Researcher: The target is [ribosomal protein bS18]-alanine N-acetyltransferase from Eubacteriales.

Target sequence: MTDVTIERMSSLNILGVKEISDLSFSSPWSLLSMEKELINKNAVYIVVKLGDKVVAFGGMWVVFDEGHITNIAVHPDYRRNNFGDVVVENLITIAKDINIVSMTLEVRASNIAAINLYKKHHFSVEGIRKNYYQHPKEDGYIMWNHNI

Starting minibinder: DLQSPYSPDEDSYLRLFVDRFMVRFAPKGLKEDPERAARHKEFIFLRLRAIIRARGGKLPPQAELLAEAKRILAELRA

Structure prediction before any mutation:
Amino acid sequence: MTDVTIERMSSLNILGVKEISDLSFSSPWSLLSMEKELINKNAVYIVVKLGDKVVAFGGMWVVFDEGHITNIAVHPDYRRNNFGDVVVENLITIAKDINIVSMTLEVRASNIAAINLYKKHHFSVEGIRKNYYQHPKEDGYIMWNHNI
Amino acid sequence: DLQSPYSPDEDSYLRLFVDRFMVRFAPKGLKEDPERAARHKEFIFLRLRAIIRARGGKLPPQAELLAEAKRILAELRA
């Protein structure tokens, strides 16, 4: 029986986060940039582990009473196991604990699976930023949940 | 899978903070003038970054950032 655990991003698990980031994004953050997030007091990053393996992560920046999601990714070999839902649920739980009242994110317009995941968690599309993403160039949707 | 186009550094967080600060605290007349609003955002960002760097480069808690941003905005309006 392999346990799913949730923990904060730290020096002990950050290499697993970097691996997922490299597999998931066309312009992944450098390890140095991720290490700087460890000391950012206005950032919240969580890691999902299956046994000792990092299988998903996500984080947000806190501005006033708003949570601005920066990254969410699931290791490609572990998709279809609801780990994306686990990340979003735990970010929302933390947001409630620190009195955040709304959360927001940007997502590629073509990323239907992610958009549906966020809608399931009561985010709605509220705006479009033309050509917001590159490689390839693509519109970004701005999504908000105002009832955290 | 989702990644914000934000870079994970103090400059990017600080730019987001200033954007949201202006939405919440800037007077209506300033918000209605995009060029003037952009100049105020840039000035506030640069002043906050200088203050943070003079203090050793660590991002302070939001309460300190907010107090400094309000002070700088008041100076610009004086």

Modeller: All structures and effects discussed here come from computation, not from experiment.

Researcher: What do the binder substitutions Pro60Asp and Gln62Asp do?

Modeller: They make little predicted difference, so the starting design remains the current lead. Loop position 60 loses its backbone hydrogen bond to target Asn42, and position 62, in helix 4, loses its bonds to the backbone of target Val62 and Phe64. The contacts don't explain why this is tolerated.

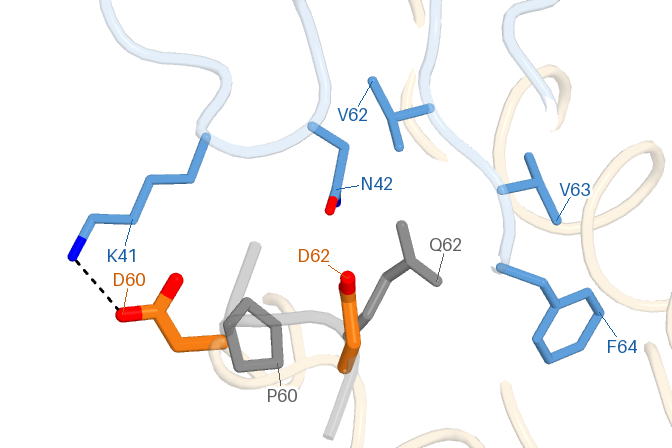
Pro60Asp and Gln62Asp, with old side chains gray, new ones orange, and target Lys41, Asn42, Val62, Val63 and Phe64 blue. Only one of the repeated predictions is pictured each time, with dashes for its possible hydrogen bonds; only those that persist from model to model count as bonds in the text.

Researcher: How about Ser7His with Arg24Pro?

Modeller: That pair is expected to hurt. Position 7 only grazes the target either way, but Pro24 gives up salt bridges to target Asp65 and Glu66, and both it and binder Phe25 lose contact with target Phe64. Proline may also distort helix 1, making it the likelier cause.

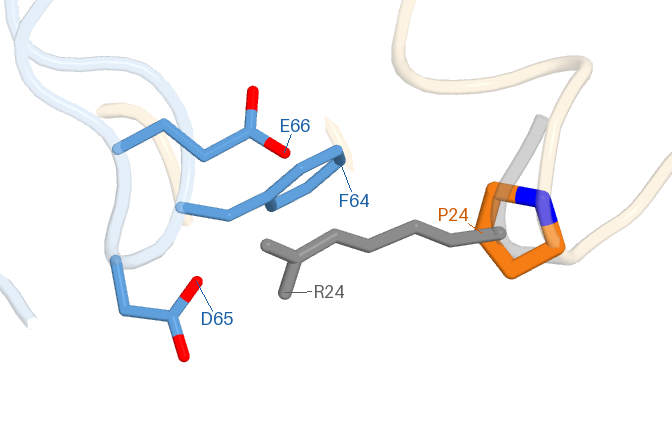
Arg24Pro beside target Phe64, Asp65 and Glu66.

Researcher: And Arg20Met with Gln62Asn?

Modeller: This mutant underperforms in silico. Met20, in helix 1, still lies against target Val63, Phe64 and His68, but cannot form arginine's salt bridge to Glu66. Asn62 keeps the hydrogen bonds to the target backbone and adds bonds to Asn42, so I suspect the missing charge.

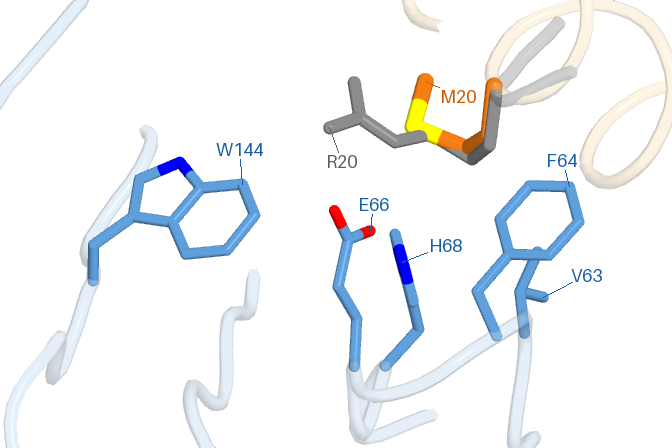
Arg20Met among target Val63, Phe64, Glu66, His68 and Trp144.

Researcher: What happens with Leu59Ile?

Modeller: Predicted affinity stays about level. This loop residue skims target Asn40, and as isoleucine Asn42 too, so its branching probably matters little.

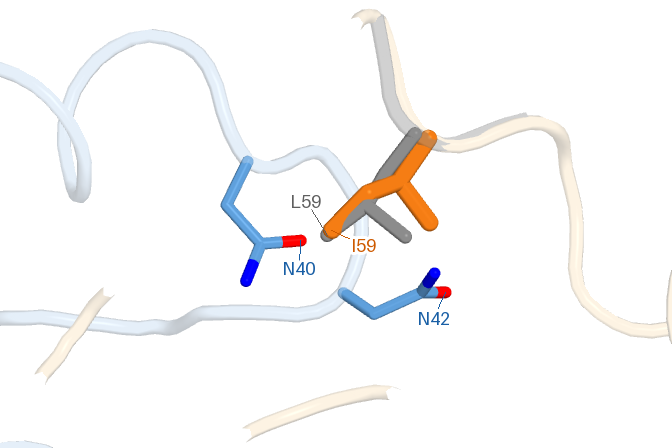
Leu59Ile near target Asn40 and Asn42.

Researcher: What about Leu16Ile plus Arg24Lys?

Modeller: The calculation has no real preference. In helix 1, Ile16 trades target Val63 for Trp61 and keeps His68. Lys24 preserves the salt bridges to target Asp65 and Glu66, suggesting that either long, positive side chain suits this acidic spot.

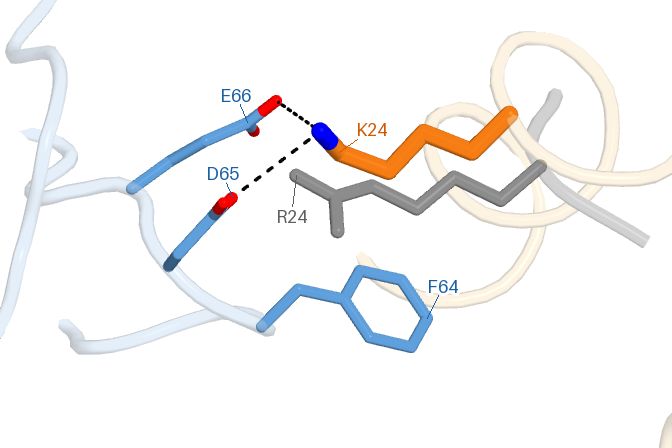
Arg24Lys with target Phe64, Asp65 and Glu66.

Researcher: And Leu16Phe?

Modeller: It is predicted to destabilize the complex. The ring reaches target Trp61 as well as Val63 and His68, but binder Arg20 loses its packing against target His68, and Arg24 its packing against Glu66. The extra bulk may displace these neighbors.

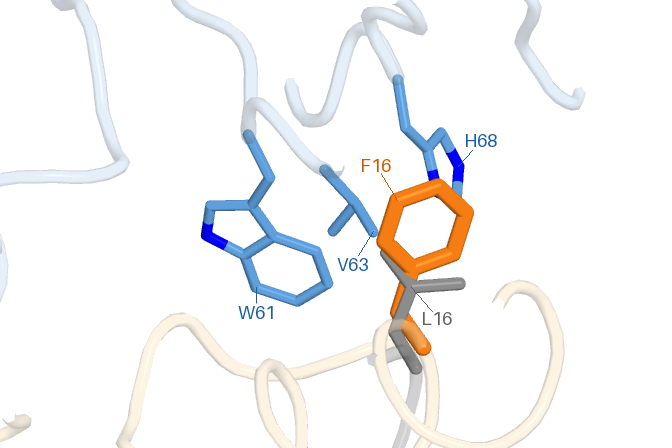
Leu16Phe beside target Trp61, Val63 and His68.

Researcher: How does Phe21Val with Gln62Met fare?

Modeller: It roughly ties with the current lead in silico. Position 21 hardly meets target Phe64 in either form. Met62 rests against target Val63 without glutamine's hydrogen bonds, which again look dispensable.

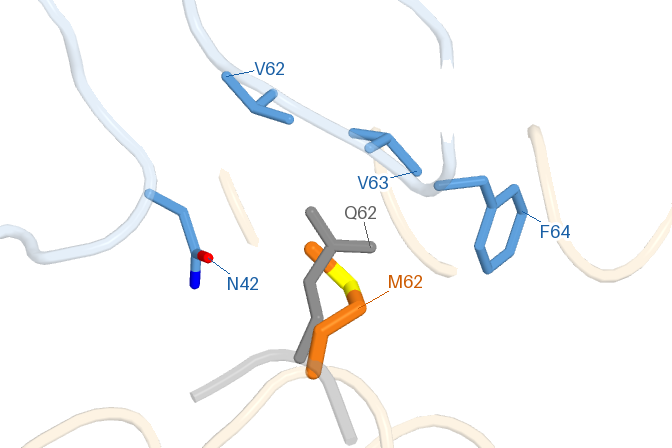
Gln62Met near target Asn42, Val62, Val63 and Phe64.

Researcher: What does Arg24His do?

Modeller: It is expected neither to help nor to hurt. The salt bridges go, but histidine still contacts target Phe64 and hydrogen-bonds to Glu66. Packing plus a polar contact seems sufficient here, and proline offers neither.

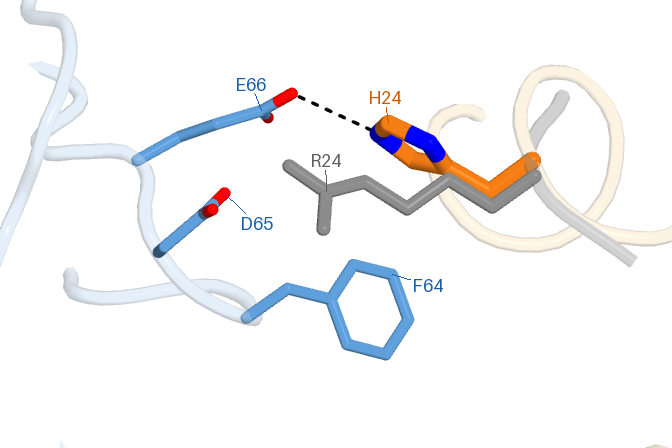
Arg24His alongside target Phe64, Asp65 and Glu66.

Researcher: And Tyr13Phe together with Arg20Met?

Modeller: The combination is disfavored by the calculation. Phe13, in helix 1, stays against target Asn42, Trp61 and Val63, but lacks the hydroxyl that bonds to the Val62 backbone. Met20 again forfeits the salt bridge to target Glu66. This mutant alone cannot apportion the blame.

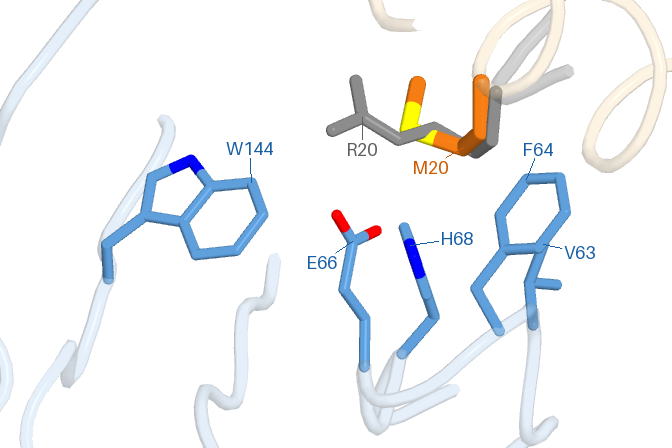
Arg20Met with target Val63, Phe64, Glu66 and His68.

Researcher: What about Tyr6Leu and Arg20His?

Modeller: Together they are expected to reduce affinity. In the binder's N-terminal loop, Leu6 loses tyrosine's packing against target Trp61 and the backbone hydrogen bond to Trp29. His20 leaves target His68 and replaces the Glu66 salt bridge with a hydrogen bond. Either shorter side chain could be responsible.

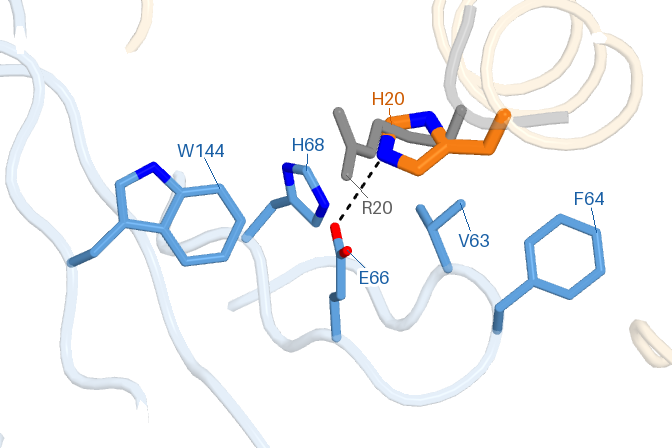
Arg20His among target Val63, Phe64, Glu66 and His68.

Researcher: How about Phe17Pro?

Modeller: It is predicted to destabilize the complex severely. Phe17 lies against target Phe64, whereas the mutant cannot be placed reliably, so its contacts are unknown. Proline removes the aromatic ring and probably disrupts helix 1, which carries much of the interface.

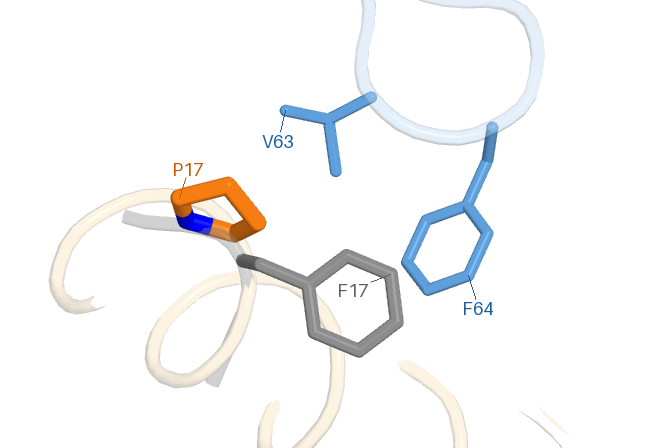
Phe17Pro, overlaid on the current lead's pose, with target Val63 and Phe64.

Researcher: What do Asp1Ser and Ser4Asn do?

Modeller: This mutant outperforms in silico and becomes the current lead. Ser1 keeps contact with target Ala73 and Asn111, but loses the salt bridge to Arg79 and the hydrogen bond to Val74. Asn4 retains backbone pairing with target Thr70, with less packing. Binder Gln62 gains contact with target Asn42, but the contacts don't clearly explain the gain.

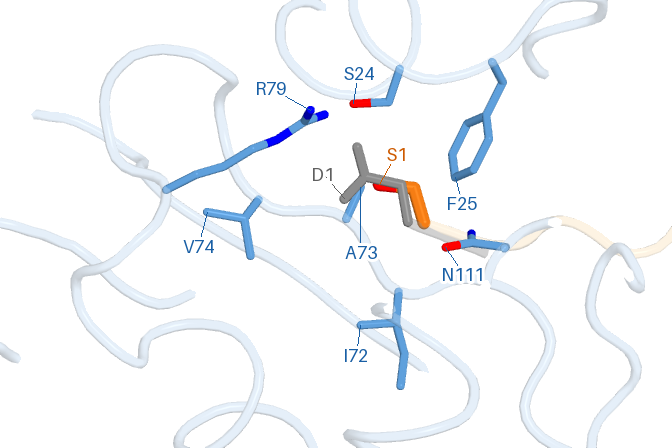
Asp1Ser near target Ala73, Val74, Arg79 and Asn111.

Researcher: And Tyr13Phe by itself, on that design?

Modeller: It is favored by the calculation and is carried forward. The ring keeps target Asn42, Trp61 and Val63 while losing the bond to Val62, and binder Gln3 picks up target Asn71. This largely nonpolar patch may prefer a ring without a hydroxyl. That points to Arg20Met as the liability in the earlier pairing, though the background differs.

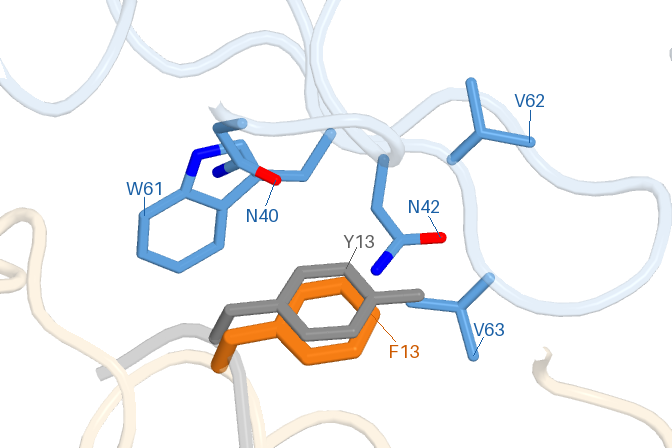
Tyr13Phe beside target Asn42, Trp61, Val62 and Val63.

Researcher: What happens with Asn4Ser and Ser12Gly?

Modeller: They are expected to enhance affinity, and both enter the current lead. Position 4 returns to serine; in this background, both it and asparagine pair with and lie against target Thr70. Gly12, in helix 1, largely withdraws from target Trp61. Smaller side chains may ease the fit, but neither substitution is isolated.

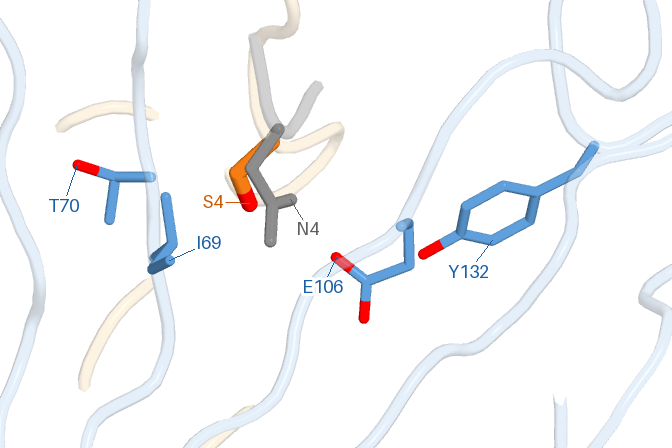
Asn4Ser with target Ile69, Thr70, Glu106 and Tyr132.

Researcher: How does Ser1Asp with Pro8Tyr compare?

Modeller: It underperforms in silico. Asp1 regains its links to target Val74 and Arg79, and Tyr8 adds target Glu37 and Trp61 to proline's Trp29 and Ser33, while binder Arg24 loses packing against target Glu66. Added contacts evidently need not improve a prediction.

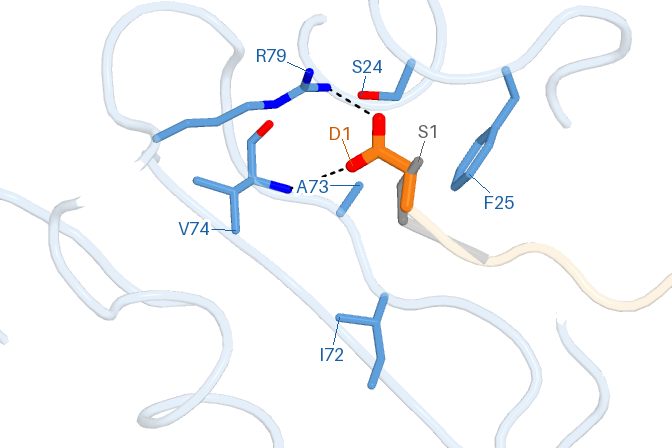
Ser1Asp near target Ser24, Phe25, Ala73, Val74 and Arg79.

Researcher: And Pro8Tyr alone?

Modeller: That is also expected to hurt. Tyrosine keeps target Trp29 and bonds to the Thr70 backbone, but leaves Ser33. Proline's rigid ring may hold the binder loop in shape, which would fit both Tyr8 mutants.

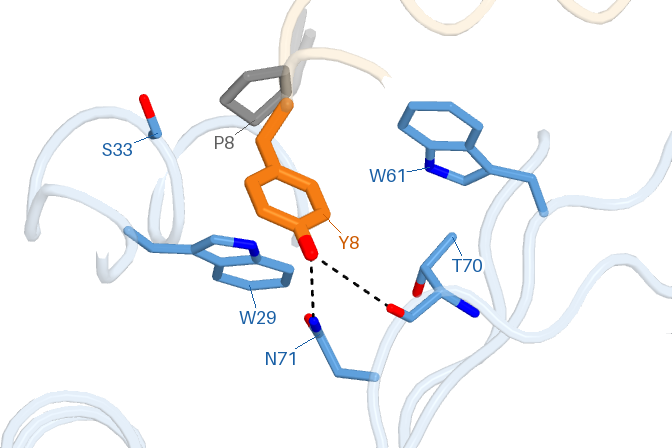
Pro8Tyr among target Trp29, Ser33, Trp61 and Thr70.

Researcher: What about Gly12Met with Leu16Thr?

Modeller: The calculation disfavors them. Met12 settles against target Trp61, but binder Tyr6 loses that contact, and Thr16 keeps only target His68, releasing Trp61 and Val63. Threonine may be too small and polar for this patch, or methionine may crowd it.

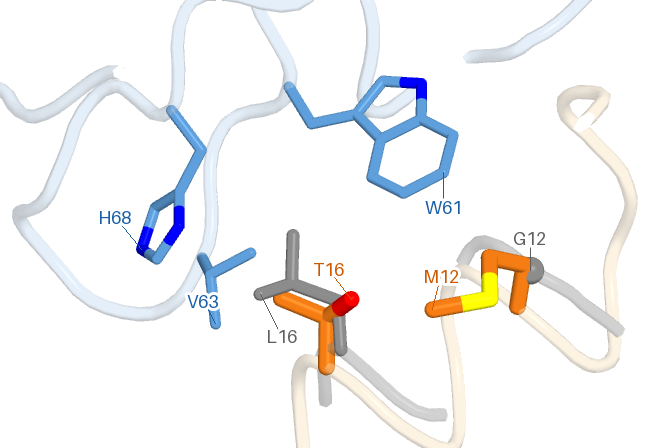
Gly12Met and Leu16Thr beside target Trp61, Val63 and His68.

Researcher: How do Gln3Glu and Phe17Leu fare?

Modeller: They are predicted to destabilize the complex. Glu3 stays against target Phe25, but loses Trp29 and the hydrogen bond to the Ser27 backbone. Leu17 touches target Val63 as well as Phe64, while the binder's own Phe25 comes away from Phe64. Either substitution might contribute.

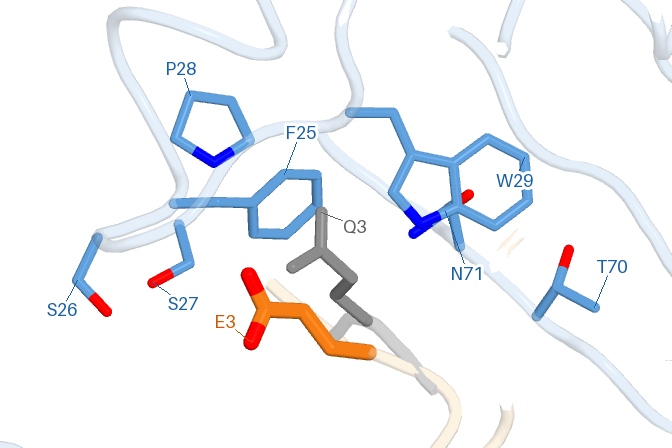
Gln3Glu with target Phe25, Ser27, Pro28 and Trp29.

Researcher: And Gln3Glu on its own?

Modeller: It is expected to reduce affinity, with the same losses at target Ser27 and Trp29. Glutamine's amide can donate a hydrogen bond to a backbone carbonyl and glutamate cannot, a plausible reason. The effect of Phe17Leu remains unresolved.

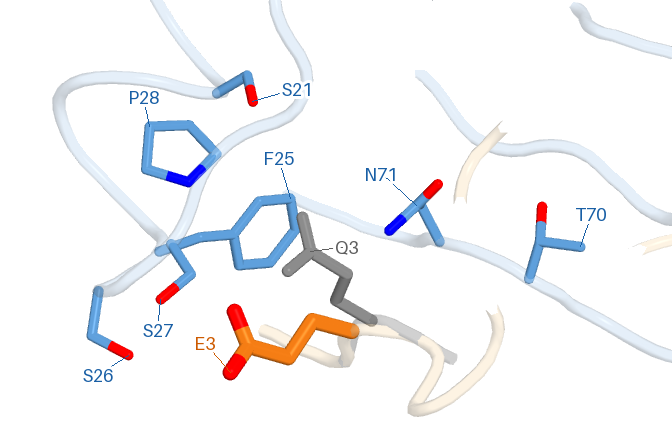
Gln3Glu near target Phe25, Ser27, Thr70 and Asn71.

Researcher: Which design ranks highest overall?

Modeller: The one carrying Asp1Ser, Ser12Gly and Tyr13Phe. It far outperforms the start in silico, and its interface is predicted with confidence.

Final sequence: SLQSPYSPDEDGFLRLFVDRFMVRFAPKGLKEDPERAARHKEFIFLRLRAIIRARGGKLPPQAELLAEAKRILAELRA

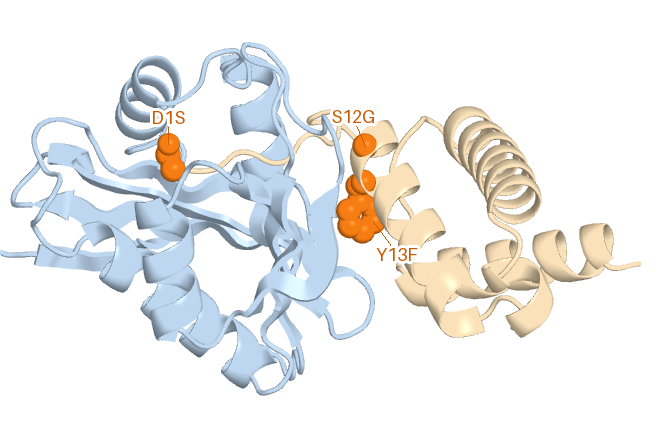
The final complex, with the target pale blue, the binder pale orange, and Asp1Ser, Ser12Gly and Tyr13Phe as orange spheres.

Researcher: So what does this target want from a binder?

Modeller: The predictions favor an N-terminal loop whose Leu2 and Ser4 pair with the backbone of target Ile72 and Thr70, with the leucine against target Leu105 and Tyr118. They prefer glutamine's amide at position 3 and proline at 8. Ser1, Tyr6 and, in helix 1, Gly12 are supported only by paired substitutions.

Along helix 1, they favor nonpolar side chains over target Trp61, Val63 and Phe64: phenylalanine at 13, a medium aliphatic residue at 16, and the retained Phe17. Arg20 appears to need its charge for target Glu66, whereas position 24 accepts arginine, lysine or histidine. Binder positions 21, 59, 60 and 62 look tolerant. The calculations argue against proline at 17 and probably 24, phenylalanine at 16, tyrosine at 8 and glutamate at 3.